# Designing a minibinder against 2-isopropylmalate synthase

The target is annotated as 2-isopropylmalate synthase, and this sequence may be one domain of it. The site spans several strands, their connecting loops and a neighbouring helical region.

Target sequence: MAQTLTLTTVLEPRGPAAAVIFTDEQVAELGAGKKAFPVTVRIGDATLGARLARMGGENLIGFSKAARTTLGVAIGDTVDITIAVDDAPREVEIPPALAEALDADPVAKTAFDALAYSRRKEHARSVADAKKDETRARRVVAVLSALAEK

Starting minibinder, 93 residues: GLLELVKKLVLELKWLLYDGKGYSEKERQERIAKKYEEVDKVLMKLKKKISSKDWEKLVWVTRALTIAPEEGDKKNIKKYKKEFMKVIKKIEN

A model of the two together, with the target as the first chain:
């Protein structure tokens, strides 16, 4: 069952990233026995994907500079943050040209589905960003070629 | 030792987080969660064995490499791997 936690807290400096820190009780309440898991974070109207994990004896979600810009926050701010456990598989929107090619090639489809989310997203974006049909076709071929490598 | 173990575990975690070939997404997330626990346990054992300054720096670079970067941020992942390895080498000496 998906769990949600809302709290008011300070965005703490923790190295090159900022962090929101969580008590063990908050993690137990949110994680249903897990101590590290992906989450969706909301501050105001902005959302993004992140991770809750224990590292160096603290439970934290870290926010890169890019993430802080997206969320409209700065280190040291007091924030009202909502955290939802992301228990659904992360899906990548597959451009039609790539979807057709993968549907036609079961070996390639299996290899694509086995890739980490970031790799699947990168391939999908490469095809989606093509402005001309011939560029898009070349990029689909490049994806299939990359999938055929070990 | 513990330092060699944490180095191994962190690099395995990096691979699972950013490269993770050969696993379904569900299996990858399960392995990631377990690896975070393994890394933290060894870091906390190291806290008793190395200086506070060295331990804090090691934790800093480990968080920078494994928690903060967005997936696909190849530049920062590469940068923080270099910083992590530099800190490991310094502590070894």
């Amino acid at each position: 069952m998906a769990q949600t936690l809302t709290l008011t807290t300070v965005l703490e400096p923790r190295g090159p990233a900022a962090a929101v820190i969580f008590t063990d009780e908050q993690v137990a309440e949110l994680g249903a026995g897990k101590k590290a898991f992906p989450v969706t974070v909301r501050i105001g109207d902005a959302t993004l994907g992140a991770r809750l994990a224990r590292m160096g004896g603290e439970n934290l979600i870290g926010f890169s500079k890019a993430a802080r810009t997206t969320l409209g926050v700065a280190i040291g701010d007091t924030v009202d943050i909502t955290i939802a456990v992301d228990d659904a598989p992360r899906e990548v929107e597959i451009p039609p040209a790539l979807a057709e090619a993968l549907d036609a090639d079961p070996v390639a489809k299996t290899a694509f589905d086995a890739l980490a989310y970031s790799r699947r997203k990168e391939h999908a974006r490469s095809v989606a960003d093509a402005k001309k049909d011939e560029t898009r076709a070349r990029r689909v071929v490049a994806v299939l070629s990359a999938l055929a490598e070990k | 030792g513990l330092l060699e173990l944490v180095k191994k575990l962190v690099l395995e975690l990096k691979w699972l987080l950013y490269d993770g070939k050969g696993y379904s997404e569900k299996e990858r997330q399960e392995r990631i969660a377990k690896k975070y626990e393994e890394v933290d346990k060894v870091l906390m054992k190291l806290k008793k064995k190395i200086s506070s300054k060295d331990w804090e720096k090691l934790v800093w670079v480990t968080r920078a490499l494994t928690i903060a970067p967005e997936e696909g941020d190849k530049k920062n992942i590469k940068k923080y791997k270099k910083e992590f390895m530099k800190v490991i080498k310094k502590i070894e000496n």

Every structure and every verdict on binding here is computed rather than measured. Each candidate is built on, and compared with, the current lead, meaning the best design so far.

## V59L

Should V59L be considered a predicted gain-of-binding variant?

Result: No, predicted binding is neutral. On binder helix 3, V59 rests against target G56. The longer leucine also reaches target M55, but other contacts come and go, and the starting design remains the current lead.

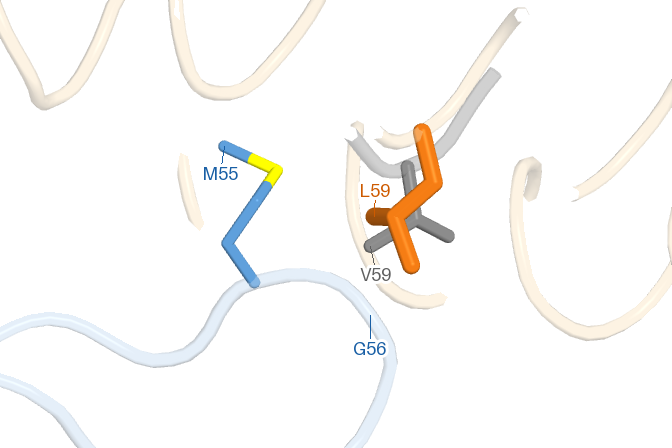
V59L beside target M55 and G56, with the old side chain gray, the new one orange and the target's residues blue. The close-ups each come from a single predicted structure, whose polar contacts are dashed; some don't hold up in repeat predictions, and the text doesn't count them.

## A33W and D40F

In the computational model, do A33W and D40F tighten or loosen the complex?

Result: They loosen it greatly, leaving no reliable pose. On binder helix 2, A33 normally touches target A36, while D40 forms a salt bridge with target R54 and hydrogen-bonds to the G56 and G57 backbone. Phenylalanine cannot replace those bonds, and tryptophan may crowd its neighbour.

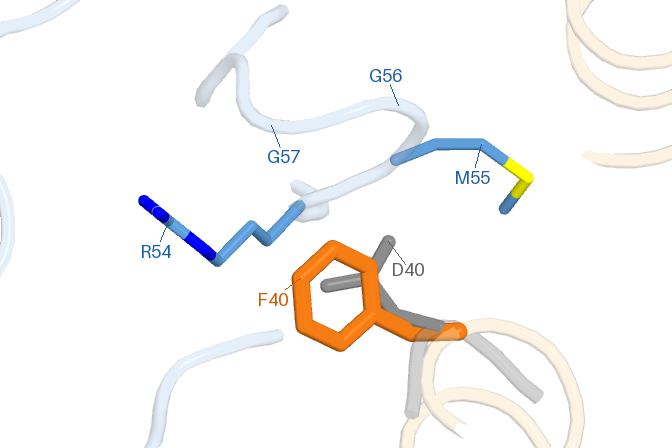
D40F with target R54, M55, G56 and G57.

## E25T and E70D

How do E25T and E70D rate for predicted binding?

Result: Beneficial, most likely. Both glutamates only graze the target. T25 on binder helix 2 now meets target P89, while D70 on helix 3 has no stable partner. The binder's loop at G20 to G22 also gains backbone hydrogen bonds with target A116 and A114. Neither change can be credited alone, and both carry forward.

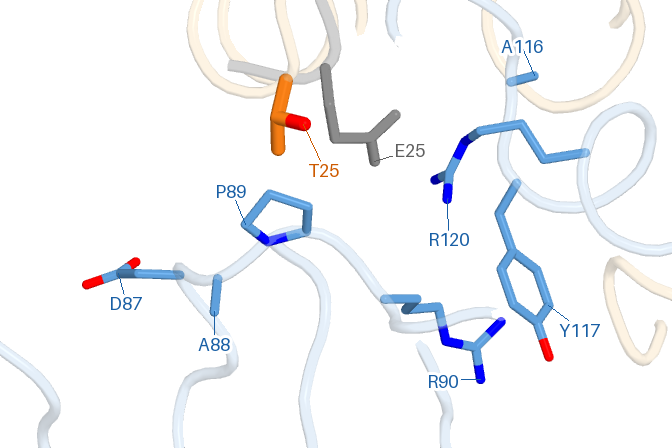
E25T with target residues including P89, A116 and Y117.

## M44T and T62V

Should M44T with T62V be expected to gain binding?

Result: No, it is predicted to lose binding. M44 on binder helix 2 covers target G56 and G57, and threonine loses that contact. Position 62 on helix 3 touches target M55 either way, so the missing methionine is the likelier cause.

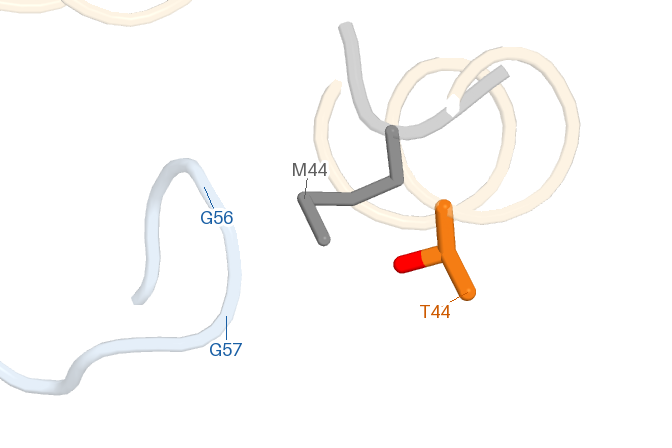
M44T with target G56 and G57.

## G20L and Y36A

Do G20L and Y36A tighten or loosen the modelled complex?

Result: They loosen it severely, and no dependable pose emerges. In the current lead, Y36 on helix 2 lies across target A36, R51, A53 and M55, a surface too broad for alanine. Replacing the binder's flexible G20 might also disturb its backbone bond to target A116.

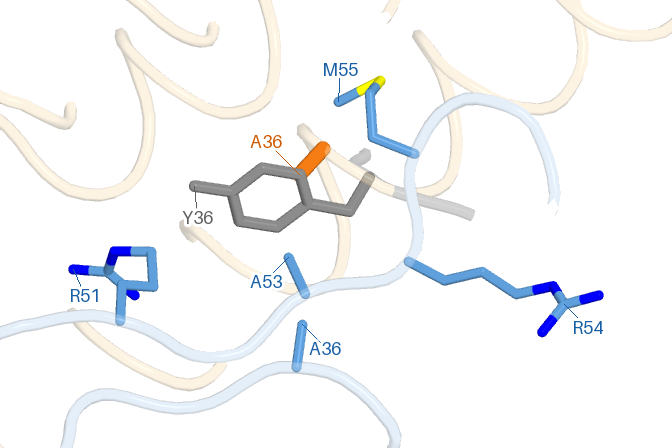
Y36A laid onto the earlier pose, with target A36, R51, A53, R54 and M55.

## G20W and K21V

How would you rate G20W and K21V for predicted binding?

Result: Neutral, most likely. These binder loop positions give up a backbone bond to target A116 and packing against L115, suggesting that those contacts contribute little.

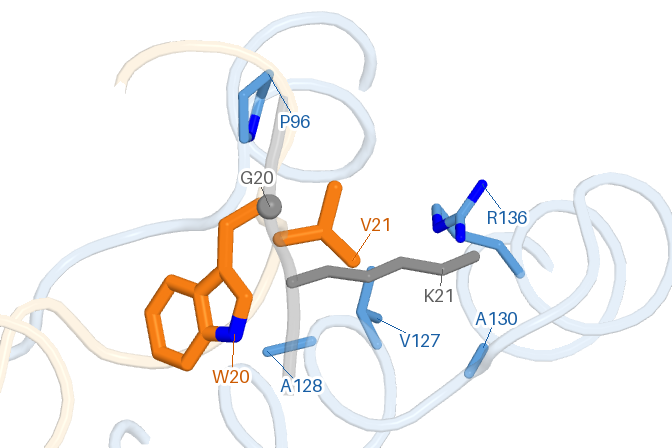
G20W and K21V near target P96, V127 and R136, with the old binder laid onto the new pose.

## L17K and K74R

Do L17K and K74R make a predicted gain-of-binding variant?

Result: No, computed binding is neutral. On binder helix 1, K17 replaces packing against target R51 with a nearby like charge. On helix 4, R74 loses the salt bridge to target E122 and nears positive R119, but hydrogen-bonds to S118. The effects may be small or may cancel.

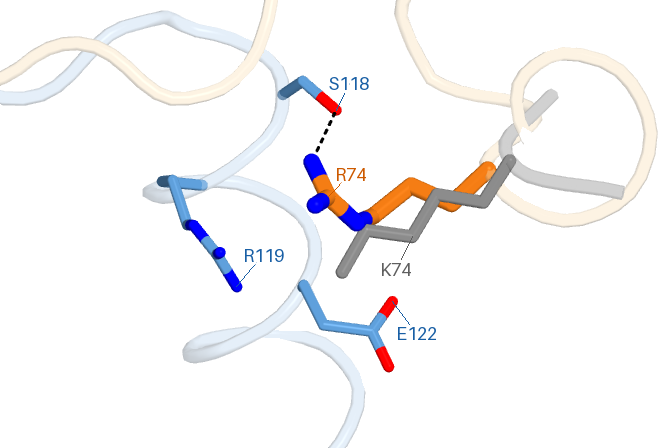
K74R with target S118, R119 and E122.

## P69A

In the model, does P69A tighten or loosen the complex?

Result: It tightens the complex. P69 on binder helix 3 has no lasting target contact, whereas the alanine backbone hydrogen-bonds to target S118. Proline restricts the backbone and lacks an amide hydrogen, so removing it plausibly permits this bond. Binder Y18 also engages target R119 and E122. P69A joins the current lead.

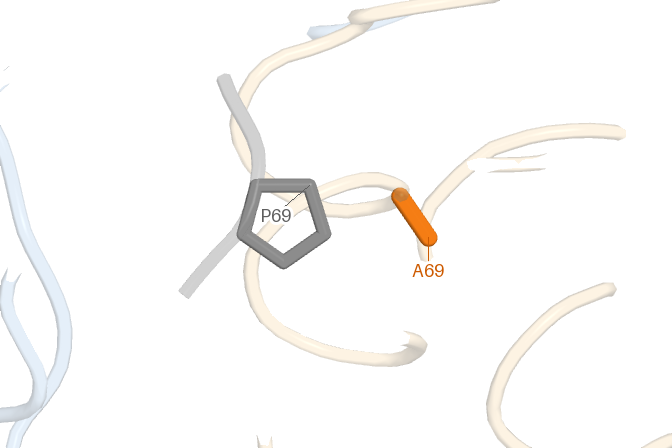
P69A, with the old binder laid onto the new pose and no target residue close enough to draw.

## D40V and L43Y

How do D40V and L43Y rate for computed binding?

Result: Very harmful, most likely. On binder helix 2, V40 still touches target R54 but loses the salt bridge and the bonds to the G56 and G57 backbone. Binder Y43 meets target M55, while binder M44 leaves the glycines. The added packing apparently cannot make up for these losses.

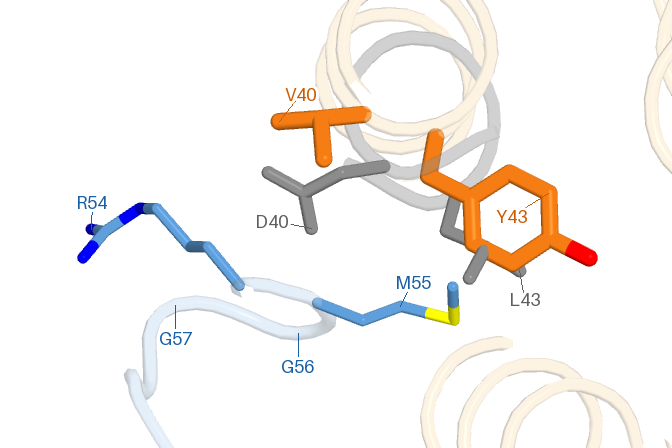
D40V and L43Y with target R54, M55, G56 and G57.

## Y36Q

Should Y36Q be expected to gain binding?

Result: No, predicted binding falls sharply. The binder's glutamine only skims the patch that tyrosine covers, losing target M55, and the pose shifts. This single change isolates position 36 and suggests that its broad aromatic ring seats helix 2 on the target.

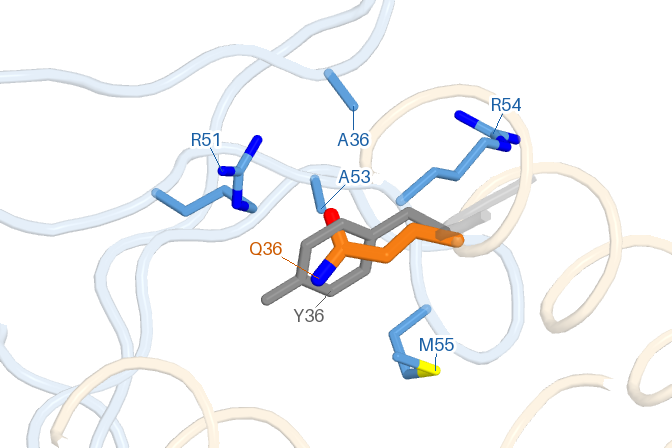
Y36Q with target A36, R51, A53, R54 and M55.

## I32E and A33L

Do I32E and A33L tighten or loosen the predicted complex?

Result: They loosen it. On binder helix 2, E32 trades packing against target R51 for a salt bridge, and L33 extends from target A36 to K34 and F37. These contacts look favorable and do not explain the decline, although binder Y18 does lose target E122.

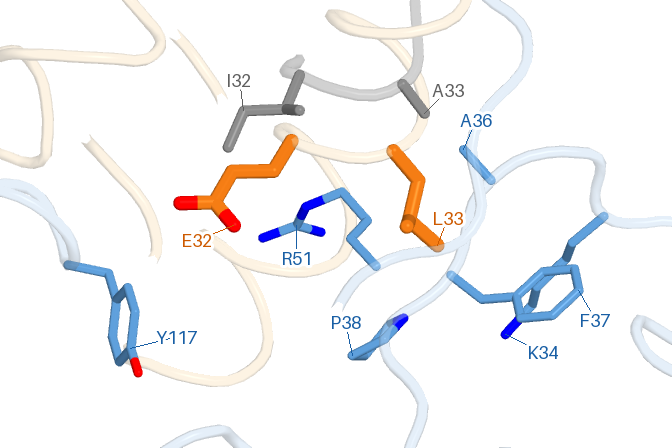
I32E and A33L with target residues including K34, A36, F37 and R51.

## I67V

How would you rate I67V for predicted binding?

Result: Neutral, most likely. I67 on binder helix 3 sits against target G62, which the shorter valine hardly reaches. New packing elsewhere, on target M55 and R14, may compensate.

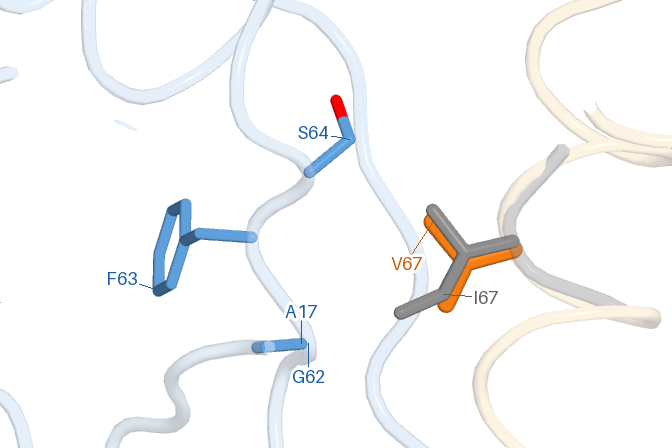
I67V with target A17, G62, F63 and S64.

## Y23W and D40S

Is Y23W with D40S a predicted gain-of-binding variant?

Result: No, it loses binding in the model. Binder loop position 23 scarcely meets the target with either ring. S40 loses aspartate's salt bridge to target R54 and its bonds to the glycine backbone, making D40S the likelier cause.

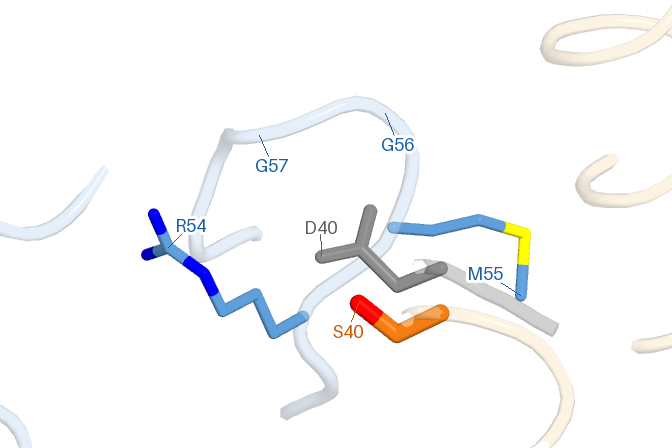
D40S with target R54, M55, G56 and G57.

## W55Q and D70Y

In the model, do W55Q and D70Y tighten or loosen the complex?

Result: They loosen it drastically, and the pose becomes uncertain. On helix 3 of the current lead, W55 leans on target G56, and D70 by now forms a salt bridge with target R51. Losing the large ring, the charge or both could be responsible.

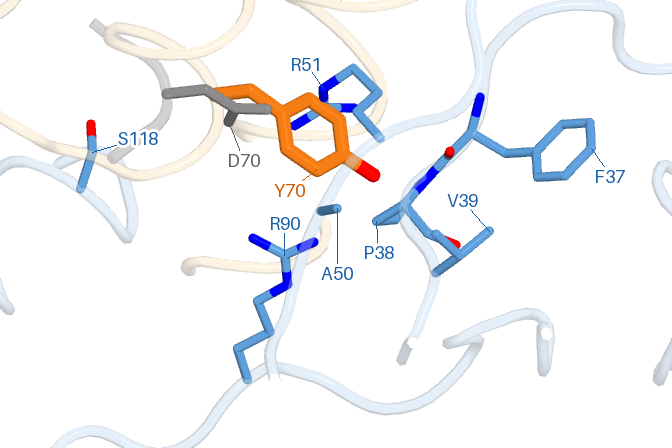
D70Y laid onto the earlier pose, near target P38, R51 and R90.

## G22M and D70W

How do G22M and D70W rate for predicted binding?

Result: Harmful, most likely. M22 in the binder's loop finds no stable partner. W70 spreads over target P38, A50, R51 and R90, but the salt bridge disappears, as do backbone bonds from binder L17 and A69 to target S118. Bulk seems a poor trade for these polar contacts.

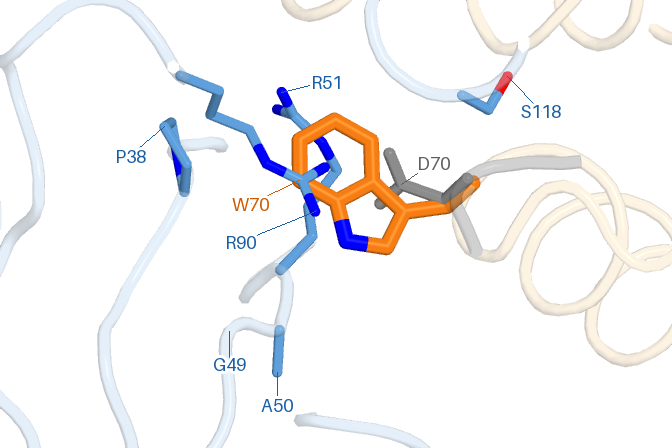
D70W with target residues including P38, A50, R51 and R90.

## Y18R

Should Y18R be considered a predicted gain-of-binding variant?

Result: No, modelled binding is neutral. On binder helix 1, arginine swaps tyrosine's hydrogen bond to target E122 for a salt bridge. It also puts positive charge beside target R119, which may offset the attraction.

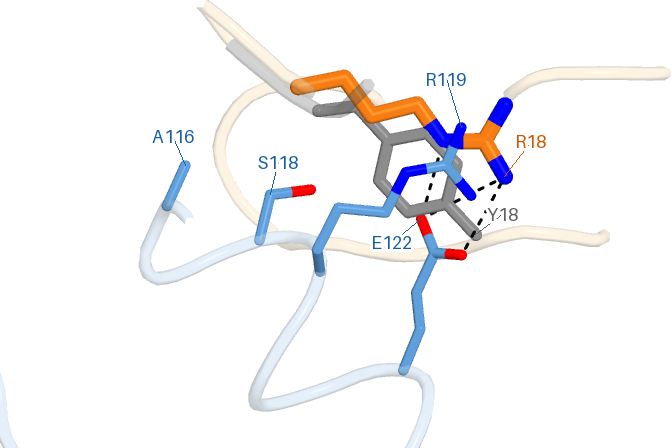
Y18R with target A116, S118, R119 and E122.

## W60N and R63L

Do W60N and R63L tighten or loosen the modelled complex?

Result: They tighten it. On binder helix 3, N60 keeps tryptophan's contacts with target R14 and G15. Where binder R63 touches only target L60, leucine also reaches R14 and M55. A nonpolar side chain plausibly suits this hydrophobic patch and avoids repelling R14, though the changes are not tested separately. Both enter the current lead.

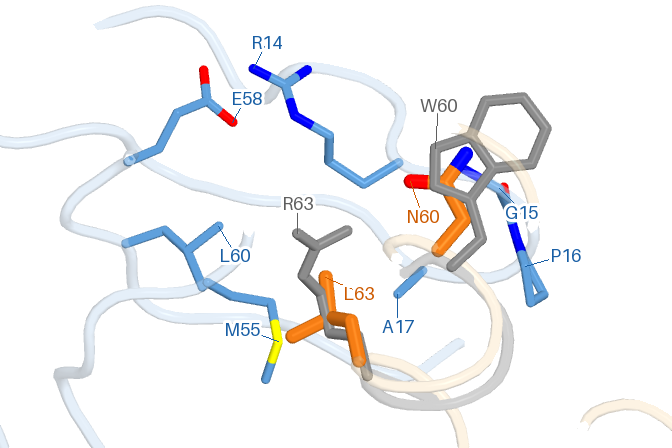
W60N and R63L with target residues including R14, G15, M55 and L60.

## L17M and D73L

How would you rate L17M and D73L for predicted binding?

Result: Harmful, most likely. M17 on binder helix 1 keeps the backbone bond to target S118, and loop position 73 only brushes the target before and after. The contacts do not explain the loss.

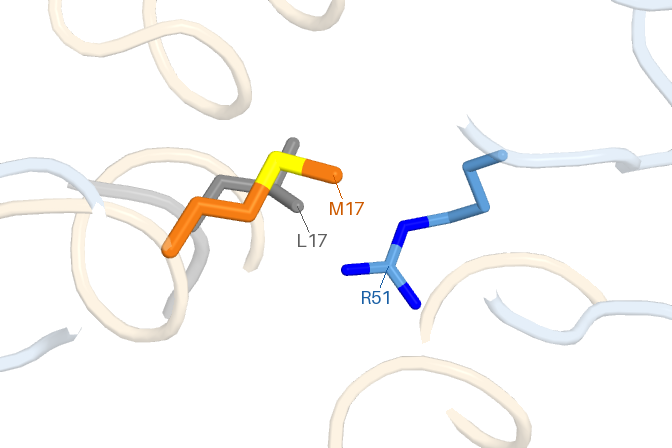
L17M with target R51.

## What this target wants from a binder

The best design overall carries E25T, W60N, R63L, P69A and E70D. Its predicted binding is far better than the start's, and its interface is modelled with confidence.

Final sequence: GLLELVKKLVLELKWLLYDGKGYSTKERQERIAKKYEEVDKVLMKLKKKISSKDWEKLVNVTLALTIAADEGDKKNIKKYKKEFMKVIKKIEN

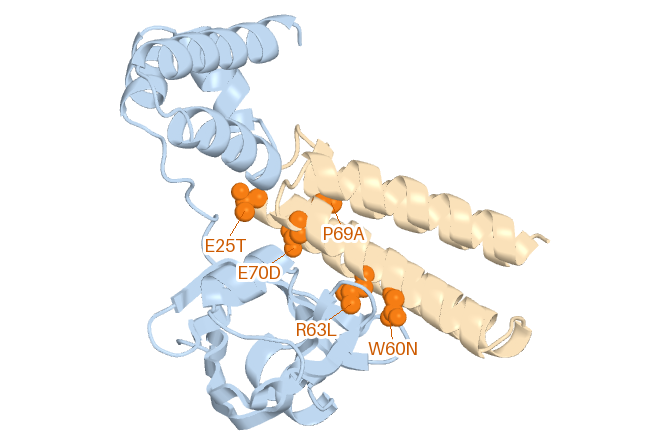
The final complex, with the target pale blue, the binder pale orange and side chains that differ from the start as orange spheres.

The predictions favor a binder anchored by helix 2. Position 36 wants a broad ring, here tyrosine, across target A36, R51, A53 and M55. Position 40 appears to want aspartate, which pairs with target R54 and bonds to the G56 and G57 backbone. Every candidate replacing it fares worse, though each carries a second change. Large side chains at binder M44 and W55 also seem worth keeping against that glycine loop.

On helix 3, the predictions favor alanine over proline at 69, with its backbone bonded to target S118. Paired changes suggest nonpolar leucine at 63 against target M55 and L60, and a short acid at 70 near target R51. Binder positions 18, 20, 21, 59, 67 and 74 tolerate at least one substitute.

The models argue against shrinking Y36 or exchanging the acids at 40 and 70 for hydrophobic side chains. Extra contacts alone do not assure better predicted binding.